Mutating a minibinder against an Amycolatopsis acetyltransferase

The surface that the binder covers on this Amycolatopsis acetyltransferase spans strands, helices and neighboring loops, and it mixes aromatic side chains with charged ones. The 64-residue minibinder lays two helices across it. All structures and binding outcomes here are computed predictions, not measurements.

Target sequence: MRIVGAYELDDDPARVDLDVVWKHLSTGVYWGKWRDRELVEKVFRNAWRVVGAYETSTGRLVGFARAFSDTIGSAYLADVFVVDEARGAGLGKELVREMIDNGPGAEFRWMLHTADAHGLYRQFGFGDPPEGQYMERGRANGQC

Starting binder sequence: HPADFYDNEQYIANLRSMIEEFRIPLEAAREHGDPDDPDTRSFIRFLEERLEETEEALRAAEAR

Co-folded model of the target and the binder:
């Protein structure tokens, strides 16, 4: 548990309000709207770690991050969000720090997929995939 | 020593759980995603690669 301004970061999964998590995962991202509530609950129960951000005055969940891992060398960061009301306080960065640098996976290989947060993750040492290892053939109207 | 804290049966269980974490969104993206959307294609390829890596690790762990 760590205090950051008006917020508290805590990796206790018992504190997580899954209604808040479900609301944001089902409405906030393109790939998330294909998941049903039962799947979200299953991945939450099976997570290696979760980190919540909580408003200290109310205890309300306002941010979240999840990780899954082989527990010996590799971890995947998933489902990072901060609710609109809590934006601008640097909570996204602090959630990532708490998960990646300040936890049991600090020495692991970390992987993620992001559409638009590359600048945030580069601050934690993430890089683009190596050039030339990713190859694609387009659909029928594609060109080589 | 890391090997002294390493339970291969638990490691295998963790790998199987990771395979599910990758397989489910992959199947959903293939079924519901727009195949002409570059973000969807990028996501599918990411998941395919992670699934392949994890399945290889699982086969190696099971061979022990």
């Amino acid at each position: 548990m760590r205090i950051v301004g008006a917020y508290e970061l805590d990796d206790d999964p018992a504190r997580v309000d899954l209604d808040v998590v479900w609301k944001h995962l089902s409405t906030g991202v393109y790939w998330g709207k294909w998941r049903d509530r039962e799947l979200v609950e299953k991945v939450f129960r099976n997570a290696w770690r979760v980190v919540g951000a909580y408003e200290t005055s109310t205890g309300r969940l306002v941010g979240f991050a999840r990780a899954f891992s082989d527990t010996i060398g590799s971890a995947y960061l998933a489902d990072v969000f901060v609710v609109d009301e809590a934006r601008g306080a640097g909570l996204g960065k602090e959630l990532v720090r708490e998960m990646i640098d300040n936890g049991p996976g600090a020495e692991f290989r970390w992987m993620l997929h992001t559409a638009d947060a590359h600048g945030l993750y580069r601050q934690f040492g993430f890089g683009d995939p190596p050039e030339g290892q990713y190859m694609e053939r387009g659909r029928a109207n594609g060109q080589c | 020593h890391p090997a002294d804290f390493y339970d291969n049966e638990q490691y295998i269980a963790n790998l199987r759980s990771m395979i599910e974490e990758f397989r489910i969104p992959l199947e959903a993206a293939r079924e519901h995603g727009d195949p002409d959307d570059p973000d969807t294609r990028s996501f599918i390829r990411f998941l395919e690669e992670r699934l392949e890596e994890t399945e290889e690790a699982l086969r190696a762990a099971e061979a022990r």

At the start, the binder's first helix runs from target D70 and I72, across F68 and Y76, to W34. Its second helix lies along target L112, H113 and E136. Each design is compared with the reference, meaning the best design so far, which is initially the starting binder.

1. Binder T40, in the second helix, only grazes target Y30. What, in brief, is the consequence of T40->S for binding? Prediction: a steep decline. The variant has no reliable bound position. Serine lacks only a methyl group, and the slight original contact does not explain so large an effect.

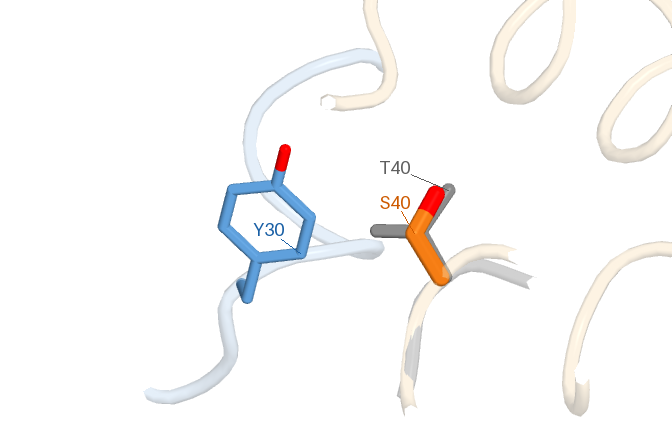
T40->S overlaid on the reference pose near target Y30, with the old side chain gray, the new one orange and target residues blue. Here and below, any dashes link polar atoms that lie close in one sampled model; the description keeps to bonds found in a majority of the models.

2. Binder F22, in the first helix, rests against target F68 and Y76. Which way does affinity move with F22->M? Prediction: sharply downward. No convincing complex emerges. Methionine is hydrophobic too, but a flexible chain probably cannot replace a flat, rigid ring against these aromatic strand residues.

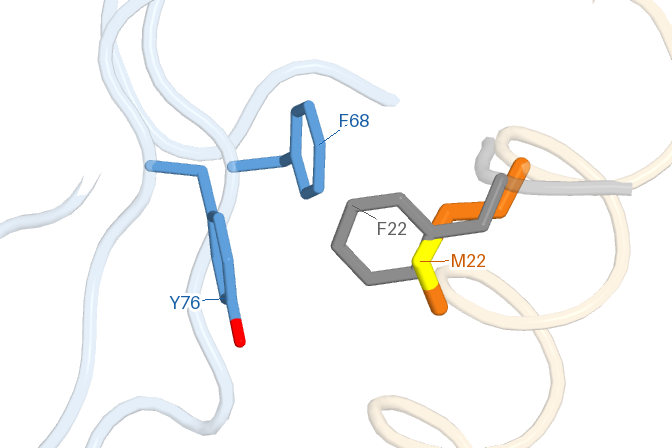
F22->M overlaid on the reference pose, with target F68 and Y76.

3. Binder E21, in the first helix, forms a salt bridge with target R66 and touches F68. Does E21->F enhance binding? Prediction: no, it is greatly diminished. The binder's placement becomes uncertain. A phenyl ring could in principle suit target F68, but it cannot pair with the arginine's charge, which is the likely cost.

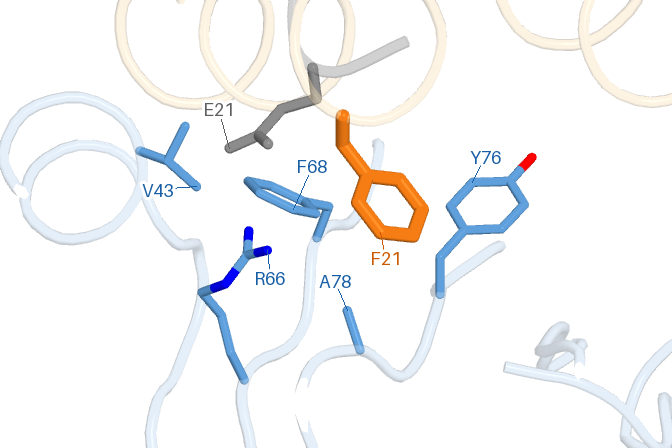
E21->F with target V43, R66, F68, Y76 and A78.

4. The mutation E21->K reverses the charge of the same binder glutamate, the partner of target R66. Is this variant worse at binding than the reference? Prediction: yes, far worse. It has no dependable pose. Lysine presumably forfeits the salt bridge and adds repulsion from the arginine.

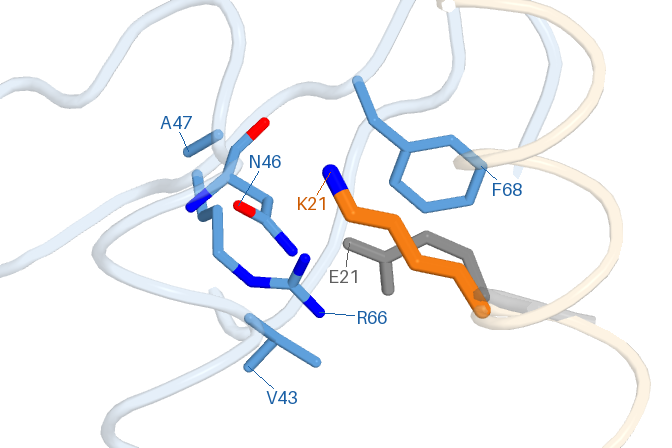
E21->K overlaid on the reference pose, with target V43, R66 and F68.

5. Binder P25 sits within the first helix and has no lasting contact with the target. What effect does P25->H have on affinity? Prediction: affinity increases. H25 lies against target R35, while binder D39 gains contact with target Y30 and binder F43 with target W34. Proline lacks the backbone NH that helical hydrogen bonding needs, so the gain may come from a more regular helix as well as the new contacts. This design becomes the reference.

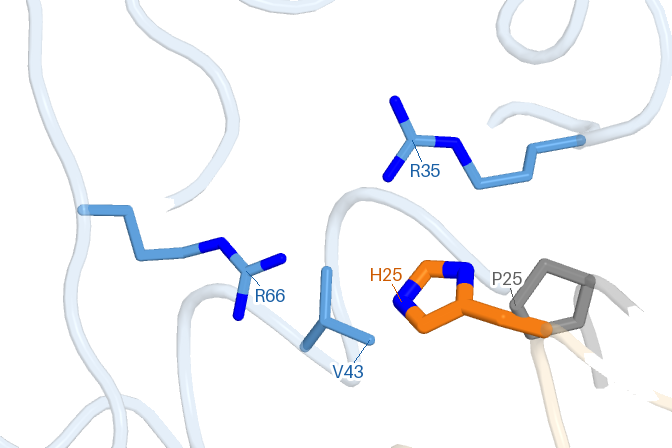
P25->H with target R35, V43 and R66.

6. Binder N14, in the first helix, lies against target D70 and hydrogen-bonds to its backbone and to T71. Does N14->F compromise binding? Prediction: yes, severely. The variant fails to settle into a credible pose. A phenyl ring cannot make those hydrogen bonds and is probably too bulky for a spot so near the target loop.

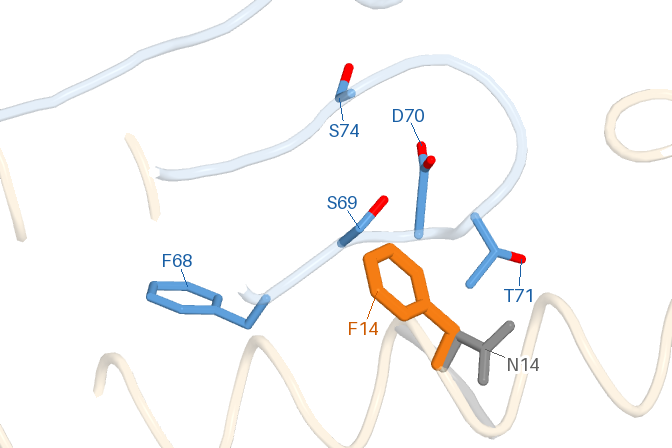
N14->F overlaid on the reference pose, with target S69, D70 and T71.

7. In the current reference, binder E21 touches target V43 as well as F68 and still pairs with R66. What, in brief, does E21->L do to binding? Prediction: a large decline. No trustworthy arrangement is found. Leucine is near glutamate in size and compatible with the nonpolar neighbors, which suggests that the missing charge is what matters.

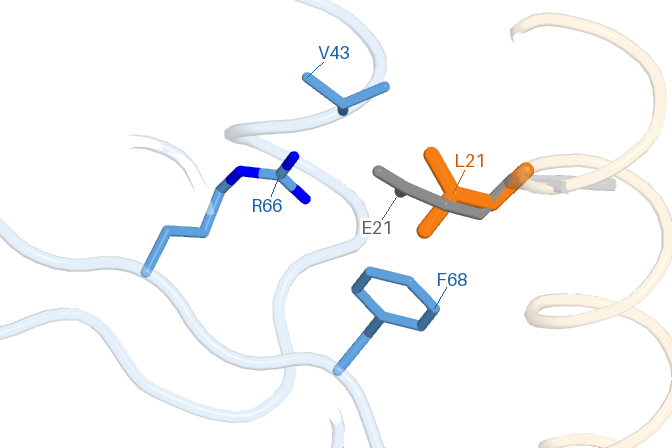
E21->L overlaid on the reference pose, with target V43, R66 and F68.

8. Binder E21 pairs with target R66, and binder D39, in the second helix, touches target Y30 and makes a backbone hydrogen bond to it. Which way does affinity move with E21->W and D39->Y together? Prediction: far downward. The bound position is unresolved. Losing E21 could suffice, given the earlier designs, so this says little about tyrosine at binder position 39.

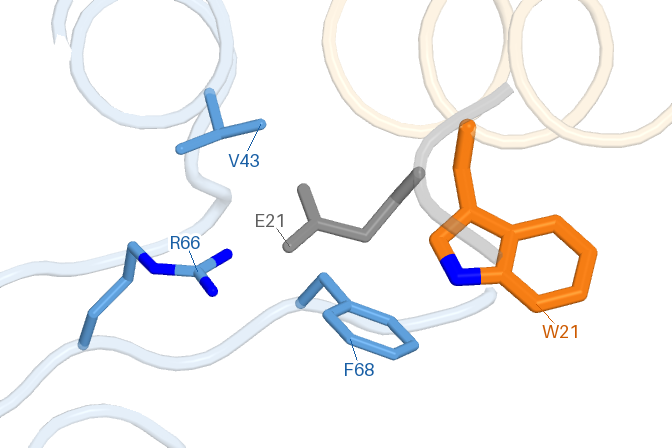
E21->W with target V43, R66 and F68.

9. Binder D36, in the loop between the helices, touches target R139. Is binding enhanced by D36->K? Prediction: no, it is essentially unaltered. K36 has no persistent partner, and binder M18 and R50 lose contact with target Y76. The R139 contact appears dispensable, perhaps because a loop side chain can turn toward solvent. The mutation is not kept.

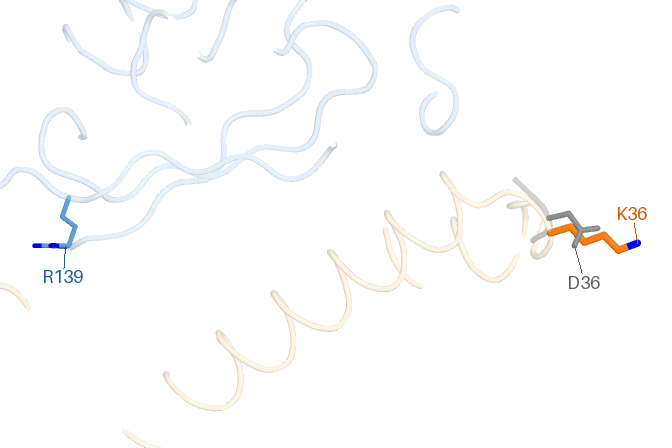
D36->K with target R139.

10. Binder F46, in the second helix, nestles against target Y76, L112 and H113. Does the F46->R variant bind worse than the reference? Prediction: yes, much worse. It cannot be placed with confidence. The likely problem is exchanging a well-fitted ring for a flexible, charged side chain that is costly to bury against this largely nonpolar patch.

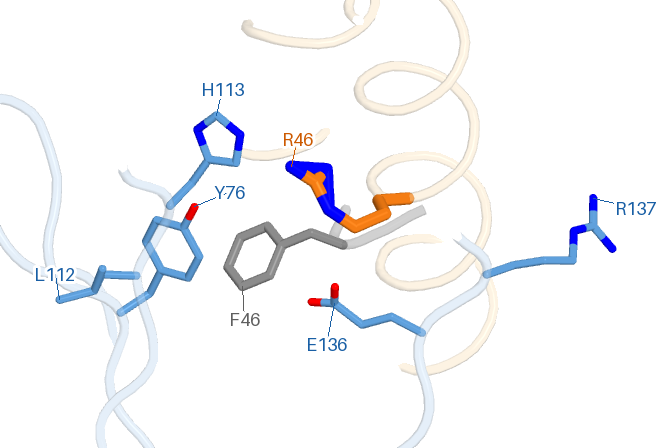
F46->R with target Y76, L112, H113 and E136.

11. Binder Y6, in the N-terminal loop, touches target T71 and I72 and hydrogen-bonds to the T71 backbone. Binder R50, in the second helix, touches target Y76 and lies near the like-charged R109. How do Y6->W and R50->F together affect affinity? Prediction: affinity decreases greatly. No well-defined complex results. Tryptophan lacks the tyrosine hydroxyl, and phenylalanine offers no polar group to target Y76, but the pair does not reveal which mutation is responsible.

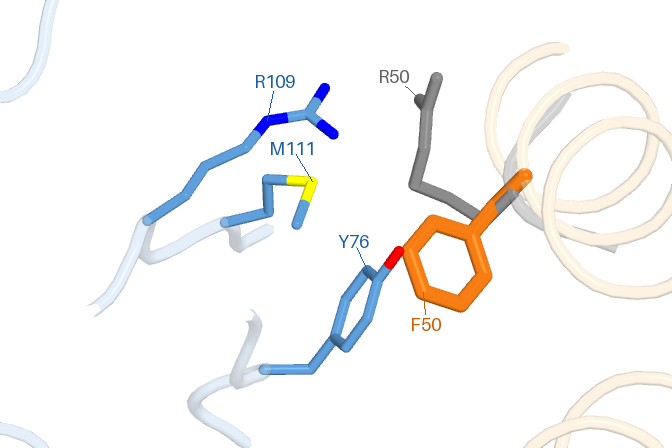
R50->F overlaid on the reference pose, with target Y76, R109 and M111.

12. Binder A28, in the first helix, just brushes target W34. Does A28->W compromise binding? Prediction: no, it stays about the same. W28 spreads over target K33, W34, R35 and L39. Meanwhile binder H32 loses target W34, binder D39 loses its hydrogen bond to target Y30, and binder R41 loses its salt bridge with target E136. The gains and losses plausibly cancel, and the reference is unchanged.

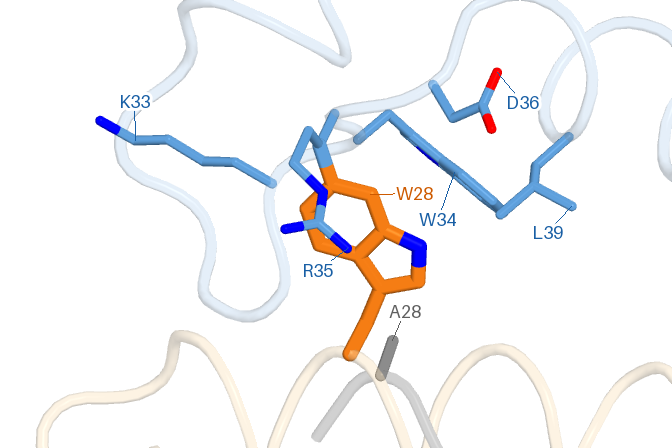
A28->W with target K33, W34, R35 and L39.

13. The mutation N14->H puts a polar ring in place of the binder asparagine that hydrogen-bonds to target D70 and T71. What, in brief, follows for binding? Prediction: a large decline. The pose is no longer dependable. Histidine can form hydrogen bonds, so its failure alongside phenylalanine suggests that this site needs the size and geometry of the small amide.

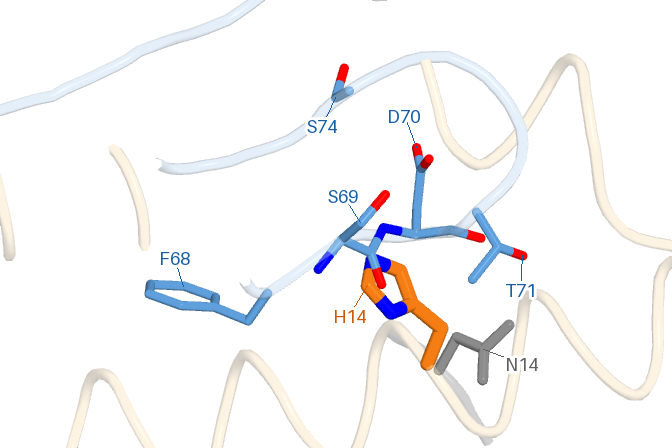
N14->H overlaid on the reference pose, with target S69, D70 and T71.

14. Binder D39 meets only target Y30, through direct contact and a backbone hydrogen bond. In which direction does D39->F move affinity? Prediction: upward. F39 reaches target Y30, W31, W34, H113 and A115. A hydrophobic ring probably suits this aromatic cluster better than a short acid does, enough to outweigh binder R41 losing its salt bridge with target E136 and binder F43 losing contact with target W31. The reference now carries P25->H and D39->F.

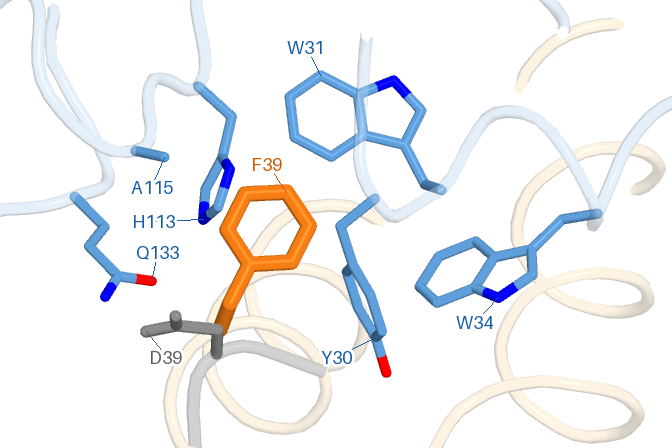
D39->F with target Y30, W31, W34, H113 and A115.

15. Binder I24, in the first helix, touches target L39 and K42, while binder R50 lies against target Y76, close to R109. Do I24->L and R50->H together enhance binding? Prediction: yes, it is enhanced. L24 retains the contact with target L39, and H50 hydrogen-bonds to target Y76 and touches both it and M111. Histidine may relieve repulsion from target R109 while supplying a polar group that phenylalanine lacks, and leucine generally favors helices more than isoleucine does. Neither mutation is tested alone, so the credit cannot be divided. Both join the reference.

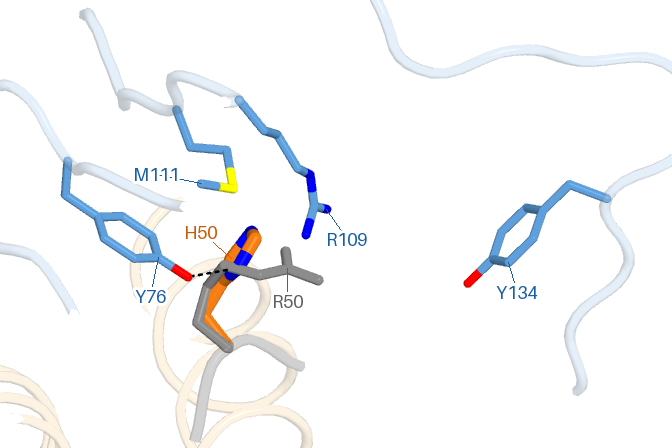
R50->H with target Y76, R109, M111 and Y134.

16. Binder P2, in the N-terminal loop, makes no sustained contact with the target. Is P2->L worse for binding than the reference? Prediction: no, they are comparable. L2 also stays clear of the target, which probably explains the indifference. The proline is retained.

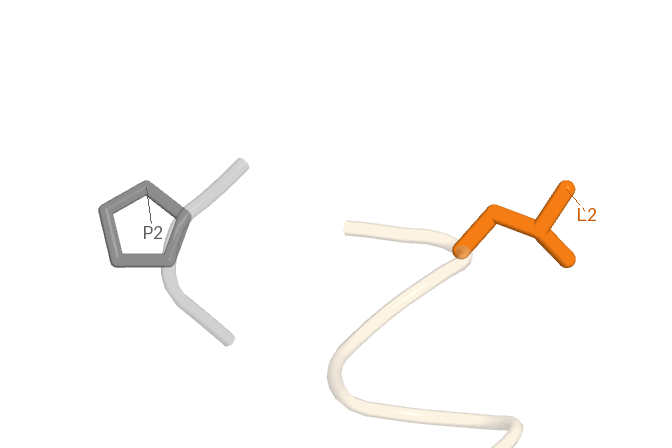
P2->L with the old binder overlaid on the new pose and no target residue near enough to draw.

17. Binder E21 still pairs with target R66 and touches V43 and F68. What effect does E21->T have on affinity? Prediction: affinity decreases sharply. The variant has no secure placement. Threonine is polar but short and uncharged. Every replacement tried here removes the carboxylate, making the lost salt bridge the simplest shared explanation.

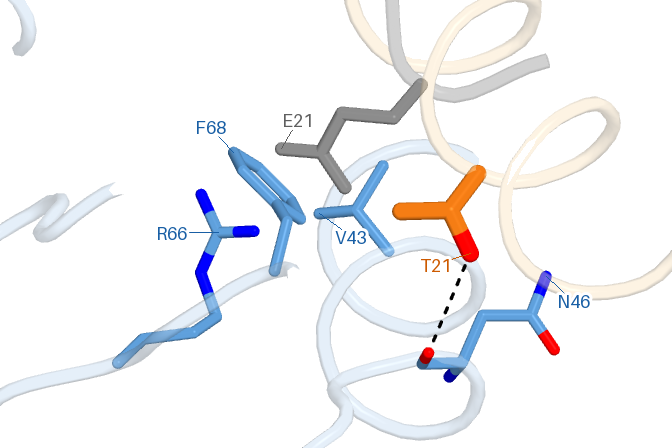
E21->T with target V43, N46, R66 and F68.

18. Binder A28 now rests against target W34. Does A28->N compromise binding? Prediction: yes, substantially. N28 still touches W34 and hydrogen-bonds to the backbone of target G32 and K33, but the pose shifts. Binder H25 gives up its hydrogen bond and contact with target R35 and moves to W34, and binder A29 loses W34. Binder H32 and F43 gain target R35 and W31, respectively. Since tryptophan was tolerated earlier, bulk alone is an unlikely cause; the amide may pull the helix into a poorer fit.

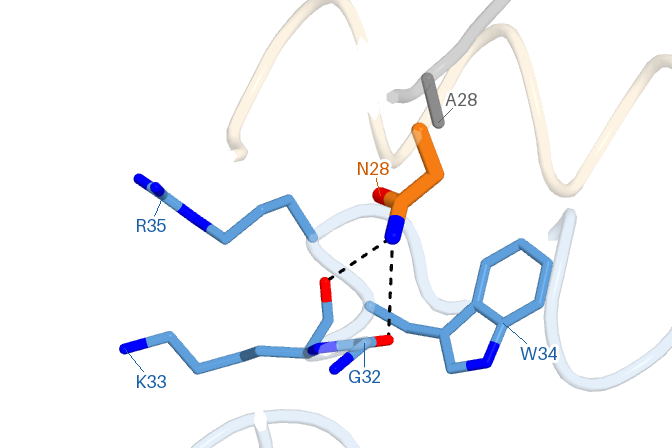
A28->N with target G32, K33, W34 and R35.

19. Binder N14 touches target D70 and hydrogen-bonds to T71, and binder A28 lies against target W34. What, in brief, is the consequence of combining N14->H with A28->M? Prediction: a steep decline. No reliable complex is obtained. N14->H was already damaging alone, so methionine at binder position 28 cannot be judged, except that it does not rescue the design.

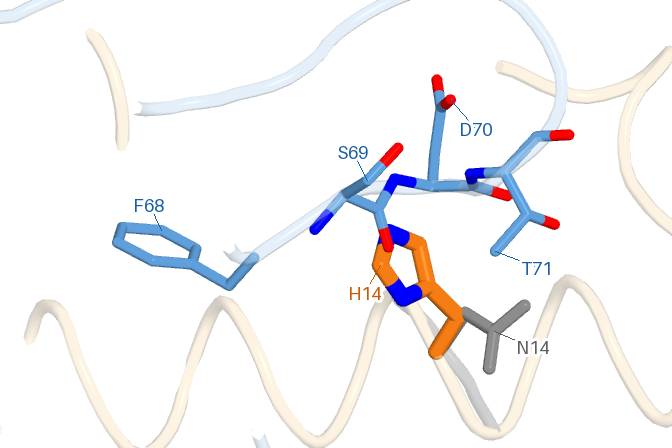
N14->H overlaid on the reference pose, with target F68, S69, D70 and T71.

The best design overall is design 15, carrying I24->L, P25->H, D39->F and R50->H. It is predicted to bind far better than the starting binder, and its interface is modelled with confidence.

Final binder sequence: HPADFYDNEQYIANLRSMIEEFRLHLEAAREHGDPDDPFTRSFIRFLEEHLEETEEALRAAEAR

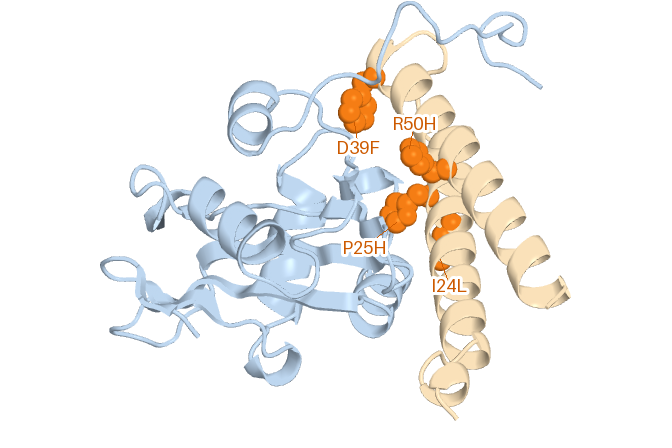
The whole final complex, with the target pale blue, the binder pale orange and side chains that differ from the start shown as orange spheres.

For this target, the predictions favor a binder that combines aromatic contacts with well-placed polar anchors. The anchors are a glutamate at binder position 21, paired with target R66, and an asparagine at 14, beside target D70 and T71. Phenylalanine is favored at binder position 22 against target F68 and Y76, at 46 against target Y76, L112 and H113, and at 39 in the cluster around target Y30, W31 and W34. Histidine at binder position 25, next to target R35, is preferred to proline. Histidine at 50 and leucine at 24 are favored as a pair.

The predictions argue against removing the acid at binder position 21, putting a ring at 14, or replacing the rings at 22 and 46 with methionine and arginine, respectively. They also disfavor asparagine at 28, where alanine suffices, and serine for the threonine at 40. Binder loop positions 2 and 36 appear tolerant of the mutations tried, with no predicted gain.